User: The surface this nanobody covers is mainly the end of one helix and the loop after it, plus a neighboring helix and loop. The target is a helix-turn-helix Psq domain protein from Candidatus Erwinia dacicola.

Target: MEKKMEYRKENKFAFDEVRKESFIRRLKSVIGERSIRAAAKEWGLSFSTLNNYITRGTEPSFVAMQAIAFAEGISLDWLAFGTDDSNMNHPNEGP

Starting nanobody: QVQLQESGGGLVQAGGSLRLSCAASGTTLSDAGMGWYRQAPGKQREWVAGISRSGNTNYADFVKGRFTISRDNAKNTVFLQMNSLKPEDTAVYYCNRRAAPRASGGDPWGKGTQVTVSS

Co-folded model of the target and the binder:
């Protein structure tokens, strides 16, 4: 337990960058073969809003996340936190 | 009001195939994405596959390449074609719009359809 503290300092810094890149990768996977413009239209987003999520890693609002998950039939939890196998065993009725 | 009825499950040998169906009444499925979920005994329900209004599909990593989700909006029905089944796929399968932003937390779950894969 106590040995986690030193390890956590380094992981905090790398963790932020890893989370951002991982989210962009997931979001691109969800878009799939569609153009950004087509996906944005389906999600009720402007092209520029979705493009910023992809190119700048701007974090979507909770409402935008819900709209994406709803339109795609995917788990909001998976979209938000990824496919970590431990996270995939938390299907707790998320939106 | 809203009712979801899953069907097409059964007992199948490993490597076999099944096609699940999800019929809805009391709502129109064409206005949202649909998802398939599964729950094995002693485990939490987990997302398996999703399909958008326009037919774009996404899959959990553990089933990608083996399952295919599709929809027929004219029949208000969603399907899950399951190939190369493994014993680990044994579960009750459900369809739902659980990702939907609902004030009441989404549609009620149906009874599901049991899939049992023997080795």

How do they meet?

Expert: Numbering each chain sequentially, the binder's CDR1 and CDR3 gather around target Phe70. CDR2 lies along target Glu72 and reaches Val30, Arg34 and Glu42, while framework Trp47 covers the target loop beginning at Gly73. All structures and binding changes here come from prediction, not laboratory measurement. Each mutant is compared with the parent, the best design so far.

User: Should the binder mutant with A32I and R98W bind worse than the parent?

Expert: Yes, far worse, by prediction. In the parent, CDR1's Ala32 rests against target Phe70, and CDR3's Arg98 has no lasting contact. The mutant cannot be placed reliably, so neither replacement can be singled out.

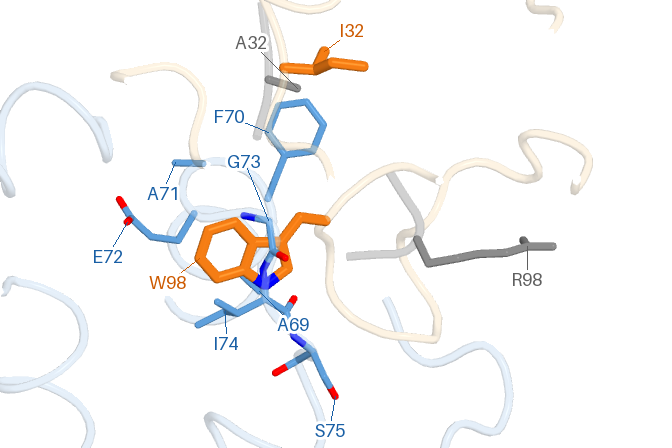
A32I and R98W overlaid on the parent's pose near target Phe70 and Ile74, with old side chains gray, new ones orange and target residues blue. In every panel, a dashed line is a polar contact in that particular model; only those that persist from model to model count as bonds in the text.

User: Do A32F and I51R sacrifice binding strength?

Expert: No, predicted strength is about preserved. The binder moves, Phe32 only grazes target Phe70, and CDR2's Arg51 lacks Ile51's backbone hydrogen bond to target Glu72. Binder Gly33 also loses its bond to Phe70. The contacts don't explain why this costs so little, and the parent stays.

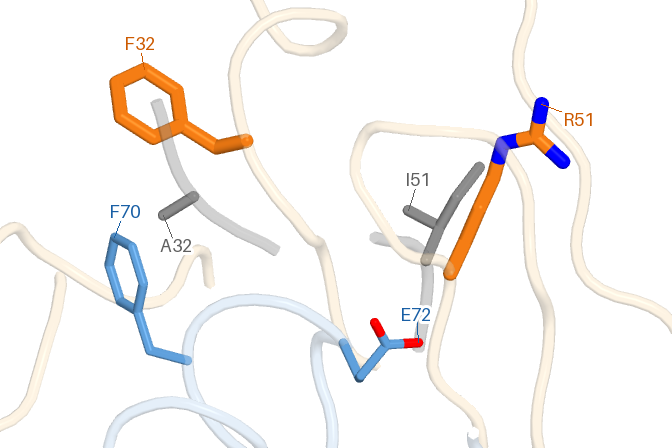
A32F and I51R with target Phe70 and Glu72.

User: Do G33N and S52F undermine what the parent does well?

Expert: Yes, they are predicted to undermine it. Binder Gly33 bonds backbone to backbone with target Phe70, and Ser52 lies against target Glu72. Larger side chains may crowd this close approach, though the mutant's placement is uncertain.

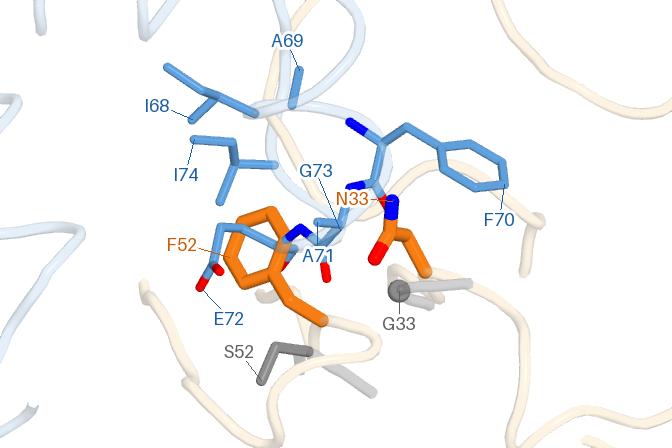
G33N and S52F overlaid on the parent's pose near target Phe70 and Glu72.

User: Do N56D and P101M improve affinity?

Expert: No, predicted affinity drops. Binder Asn56 hydrogen-bonds to target Glu72 and Val30's backbone, while Pro101 touches target Gln66 and Phe70. No dependable pose emerges. Aspartate cannot donate those bonds and might repel Glu72, but losing proline's rigidity could also matter.

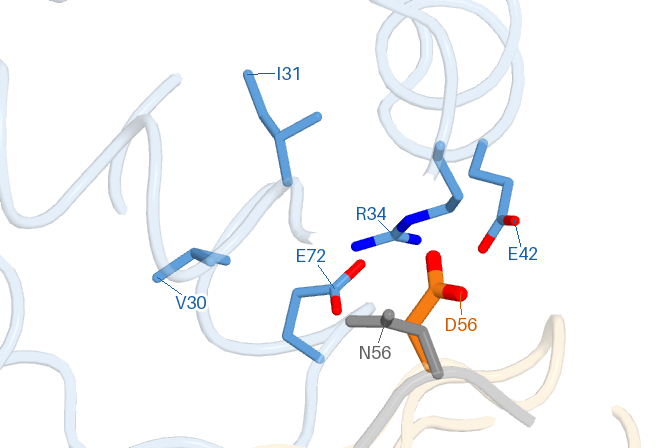
N56D overlaid on the parent's pose near target Val30, Arg34 and Glu72.

User: True or false: the S52A and R53W mutant binds less tightly.

Expert: True, much less tightly in the prediction. In the parent's CDR2, Ser52 meets target Glu72 and Arg53 skims target Ala71. The mutant has no trustworthy placement to show whether the missing hydroxyl or the tryptophan is responsible.

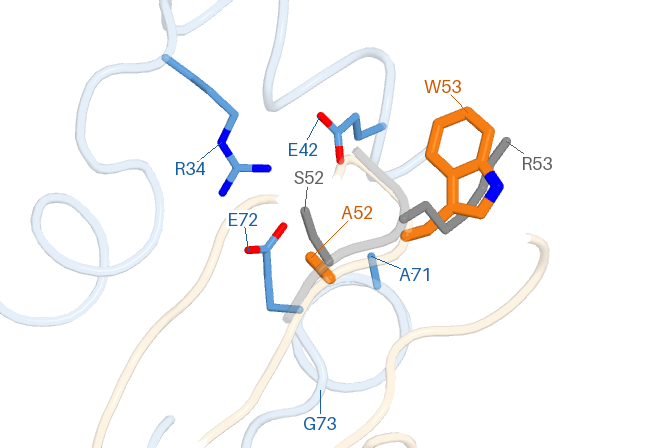
S52A and R53W overlaid on the parent's pose near target Ala71 and Glu72.

User: Should S52E with S54W bind worse?

Expert: Yes, it is expected to bind far worse. The model finds no convincing arrangement. Glutamate would put negative charge beside target Glu72, and tryptophan removes the hydroxyl that binder Ser54 offers target Glu42, so both plausibly suit this acidic patch poorly.

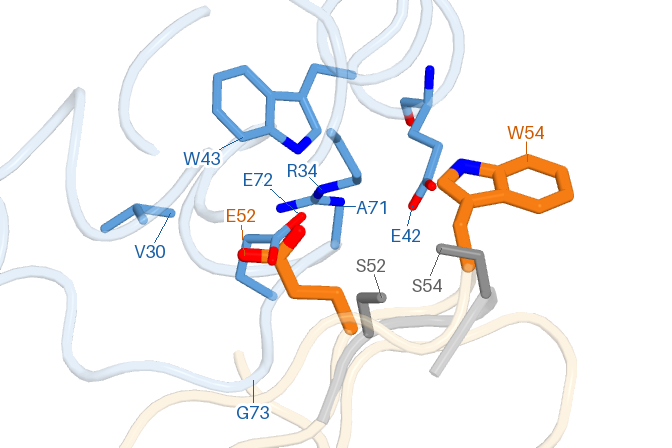
S52E and S54W overlaid on the parent's pose near target Glu42 and Glu72.

User: Do G50K and N58Y sacrifice strength?

Expert: Yes, a great deal of predicted strength. In the parent's CDR2, Gly50 brushes target Glu72 and Gly73, and Asn58 leans on target Val30. Lysine or tyrosine may be too large there, but the mutant's pose is unresolved.

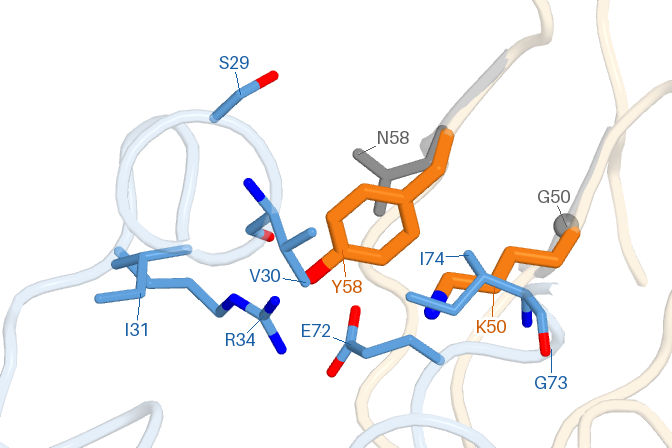
G50K and N58Y overlaid on the parent's pose near target Val30 and Glu72.

User: Do G50N and A100I undermine the parent?

Expert: No, they build on it with a large predicted gain, and this mutant becomes the parent. Where glycine hardly made contact, binder Asn50 hydrogen-bonds to target Glu72's backbone and nestles against Ile74. A short amide suits such an exposed backbone. In CDR3, Ile100 gives up alanine's steady contact with target Phe70.

The binder also resettles: Asp31 reaches target Phe70, Gly33 bonds with target Ala71's backbone, and Trp47 trades target Gly73, Ile74 and Trp78 for Gly94. Asn50 is the likelier contributor, though the replacements come together.

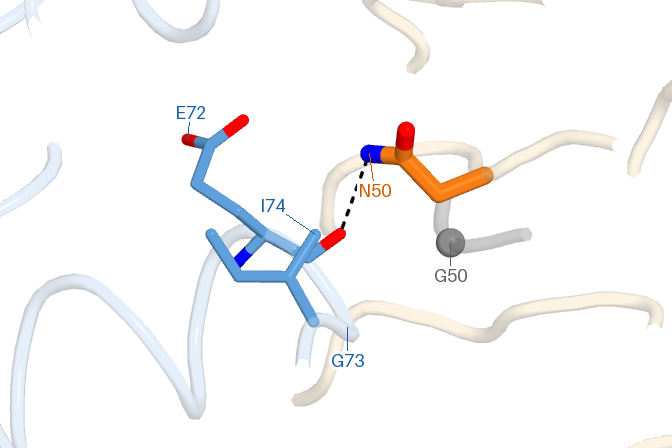
G50N with target Glu72, Gly73 and Ile74.

User: Do N50G and A99G improve affinity?

Expert: No, computed affinity drops sharply. Binder position 50 loses its hold on target Glu72 and Ile74. Ala99 touches target Ala69 and Phe70 and bonds with Ile74's backbone, whereas Gly99 merely skims Gln66 and Phe70. Binder Trp47 returns to target Gly73, suggesting a slide toward the starting arrangement.

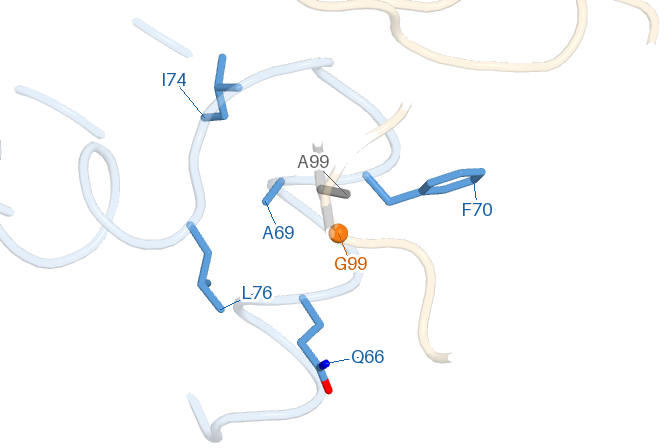
A99G with target Ala69, Phe70 and Ile74.

User: True or false: A32S with S54P binds less tightly.

Expert: True, the predicted loss is large. Binder Ser32 still meets target Phe70, but Pro54 only rests against target Glu42, which Ser54 hydrogen-bonds through both side chain and backbone. Proline has neither donor, a plausible cause. Binder Arg98 also loses target Ile74.

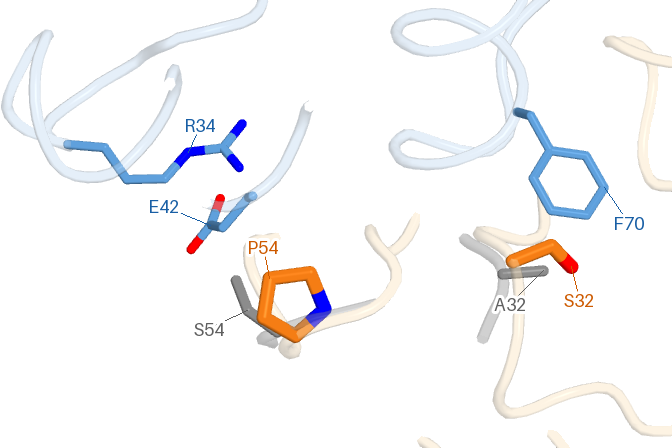
A32S and S54P with target Glu42 and Phe70.

User: Should R97H with R98G bind worse?

Expert: Yes, the model expects worse binding. In CDR3, His97 loses arginine's faint contacts around target Gly73. Arg98 now lies along target Ile74 and Ser75, and glycine has no side chain to cover them. Binder Asp31 also leaves target Phe70.

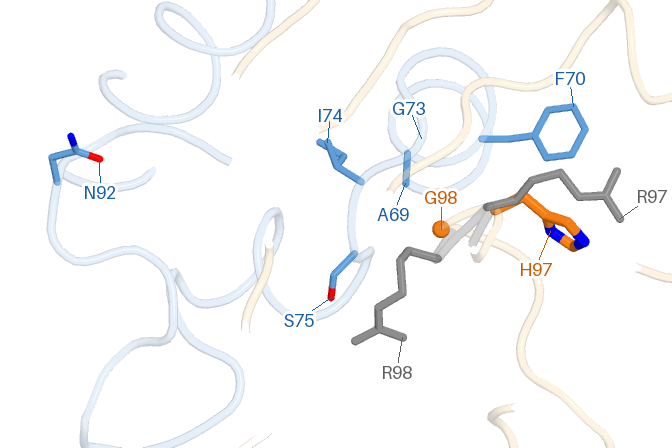
R97H and R98G with target Gly73, Ile74 and Ser75.

User: Do N56H and R102Y sacrifice strength?

Expert: No, predicted strength improves, and both pass into the new parent. Binder His56 keeps asparagine's contact with target Arg34 and adds a hydrogen bond to Glu33, perhaps because its ring carries a donor farther out. Position 102 in CDR3 has no lasting contact either way, though an indirect effect is possible. Binder Tyr37 gains target Glu93, and Pro101 takes over from Ala99 against target Phe70.

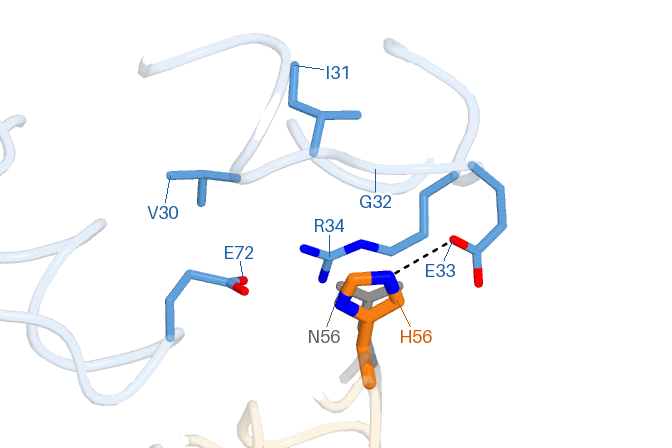
N56H with target Glu33, Arg34 and Glu72.

User: Do N50G and S104G undermine the parent?

Expert: Yes, severely, in the prediction. Binder position 104 stays off the target, while Gly50 again forfeits the Glu72 bond and Ile74 contact. The binder moves, with Tyr37 and Trp47 releasing target Glu93. Both mutants that remove Asn50 suffer similarly, which suggests it anchors this arrangement.

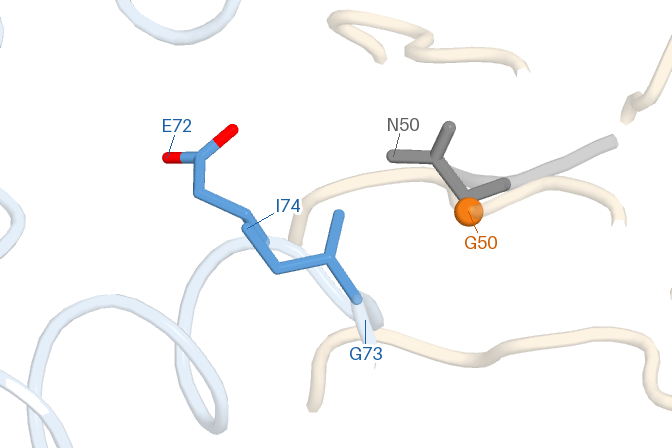
N50G with target Glu72, Gly73 and Ile74.

User: Do S54Q and R98N improve affinity?

Expert: No, modelled affinity falls steeply, and the mutant cannot be positioned with confidence. Glutamine may overshoot binder Ser54's bond to target Glu42, and asparagine may be too short to follow Arg98 along target Ile74 and Ser75.

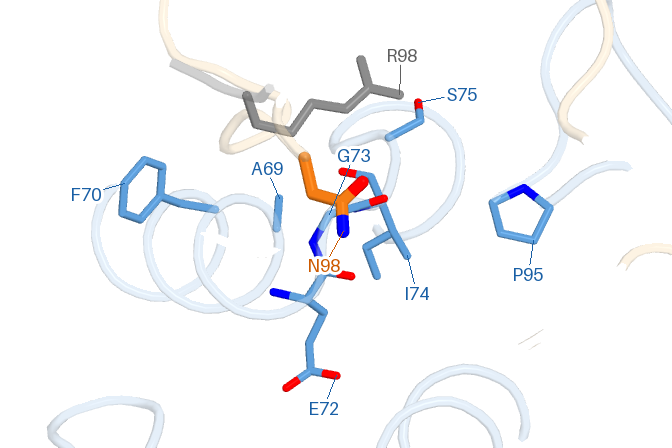
R98N overlaid on the parent's pose near target Ile74 and Ser75.

User: True or false: A32V with G35L binds less tightly.

Expert: True, it is predicted to bind far less tightly. In CDR1, Val32 keeps target Phe70, and Leu35 presses against target Gly73 and Ile74, where glycine only brushes Gly73. Yet binder Tyr37 and Trp47 lose target Glu93, so the added bulk may displace contacts that matter more.

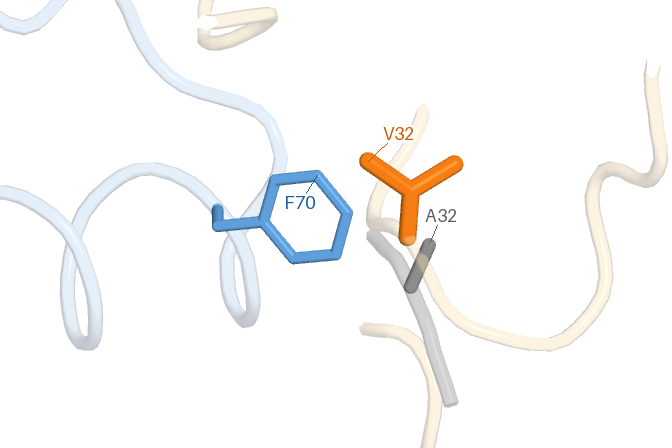
A32V with target Phe70.

User: Should S52A with Y102L bind worse?

Expert: No, predicted binding is about the same, and the parent stays. Binder Ala52 sits against target Glu72 as serine does, so the hydroxyl looks dispensable. That casts suspicion on R53W in the earlier pairing, although the parent differs. Leu102, like tyrosine, makes no lasting contact.

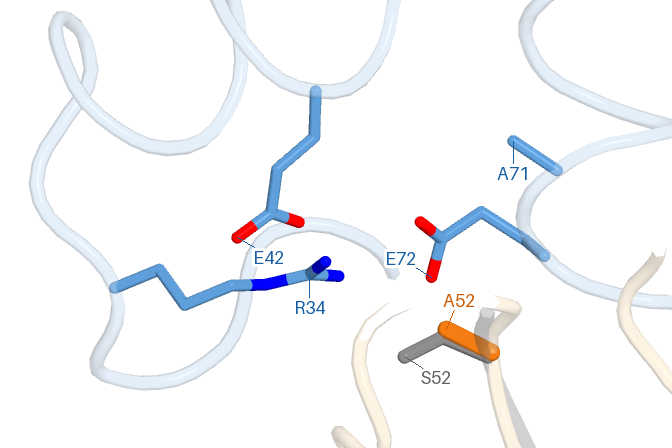
S52A with target Ala71 and Glu72.

User: Do A32I and I100P sacrifice strength?

Expert: Yes, some predicted strength goes. Binder Ile32 still touches target Phe70, but Pro100 loses isoleucine's glancing contact with it. Binder Asp31 leaves Phe70 and Tyr37 leaves target Glu93, although Ser54 regains a backbone bond to target Glu42. Branching at 32 or stiffening CDR3 might disturb the fit.

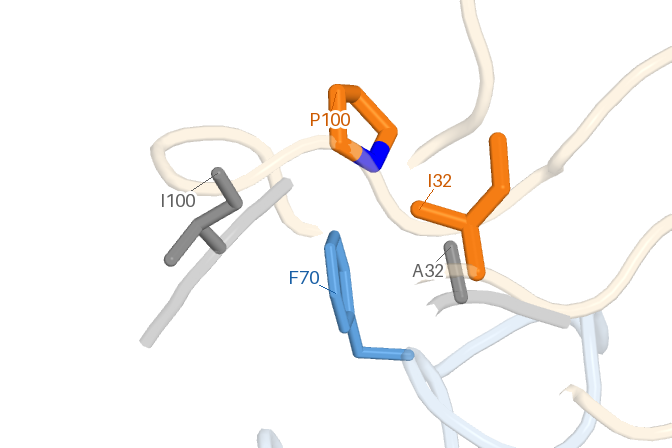
A32I and I100P with target Phe70.

User: Do S52D and A99D undermine the parent?

Expert: Yes, the model has them undermining it badly, with no reliable pose. Binder Ser52 adjoins target Glu72, and Ala99 grazes target Phe70. Aspartate would probably be repelled by the first and poorly accommodated by the second.

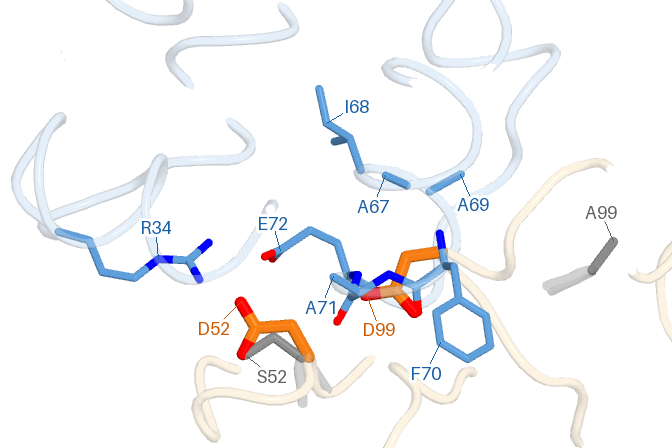
S52D and A99D overlaid on the parent's pose near target Phe70 and Glu72.

User: Which design is best overall?

Expert: The one carrying G50N, A100I, N56H and R102Y. Its predicted binding is far better than the starting nanobody's, and its interface is modelled with confidence.

Final nanobody: QVQLQESGGGLVQAGGSLRLSCAASGTTLSDAGMGWYRQAPGKQREWVANISRSGHTNYADFVKGRFTISRDNAKNTVFLQMNSLKPEDTAVYYCNRRAIPYASGGDPWGKGTQVTVSS

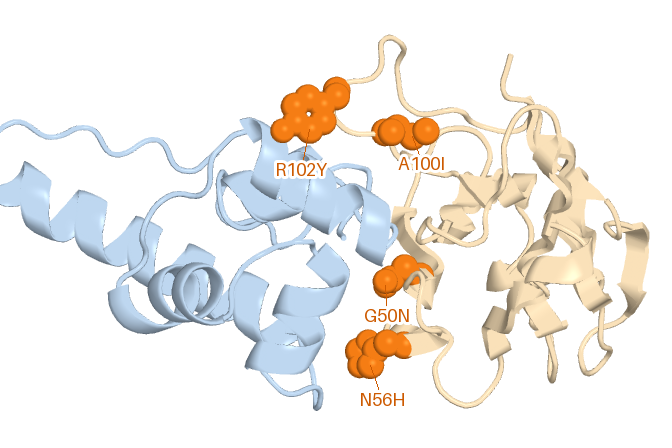
The whole final complex, with the target pale blue, the binder pale orange and side chains that differ from the start as orange spheres.

User: What does this target want from a binder?

Expert: The predictions favor a close fit along the target's backbone from Phe70 to Ile74. The best-supported feature is binder Asn50, whose short amide bonds to target Glu72's backbone beside Ile74. Binder Gly33 and Arg53 add backbone bonds, while Asp31, Ala32 and Pro101 surround target Phe70.

Around that center, they favor hydrogen-bond donors facing the target's acids, with Ser54 at Glu42 and His56 at Glu33. They also favor a small neutral residue at binder position 52, a long Arg98 over target Ile74 and Ser75, and aromatic framework residues Tyr37 and Trp47 against the target's tail, Glu93 to Pro95. Binder position 102 appears tolerant.

They disfavor acids at binder positions 52, 56 and 99, added bulk at 33, 35 and 54, branching at 32, proline at 54, and glycine or lysine at 50. Because every mutant pairs its replacements, these preferences remain inferences.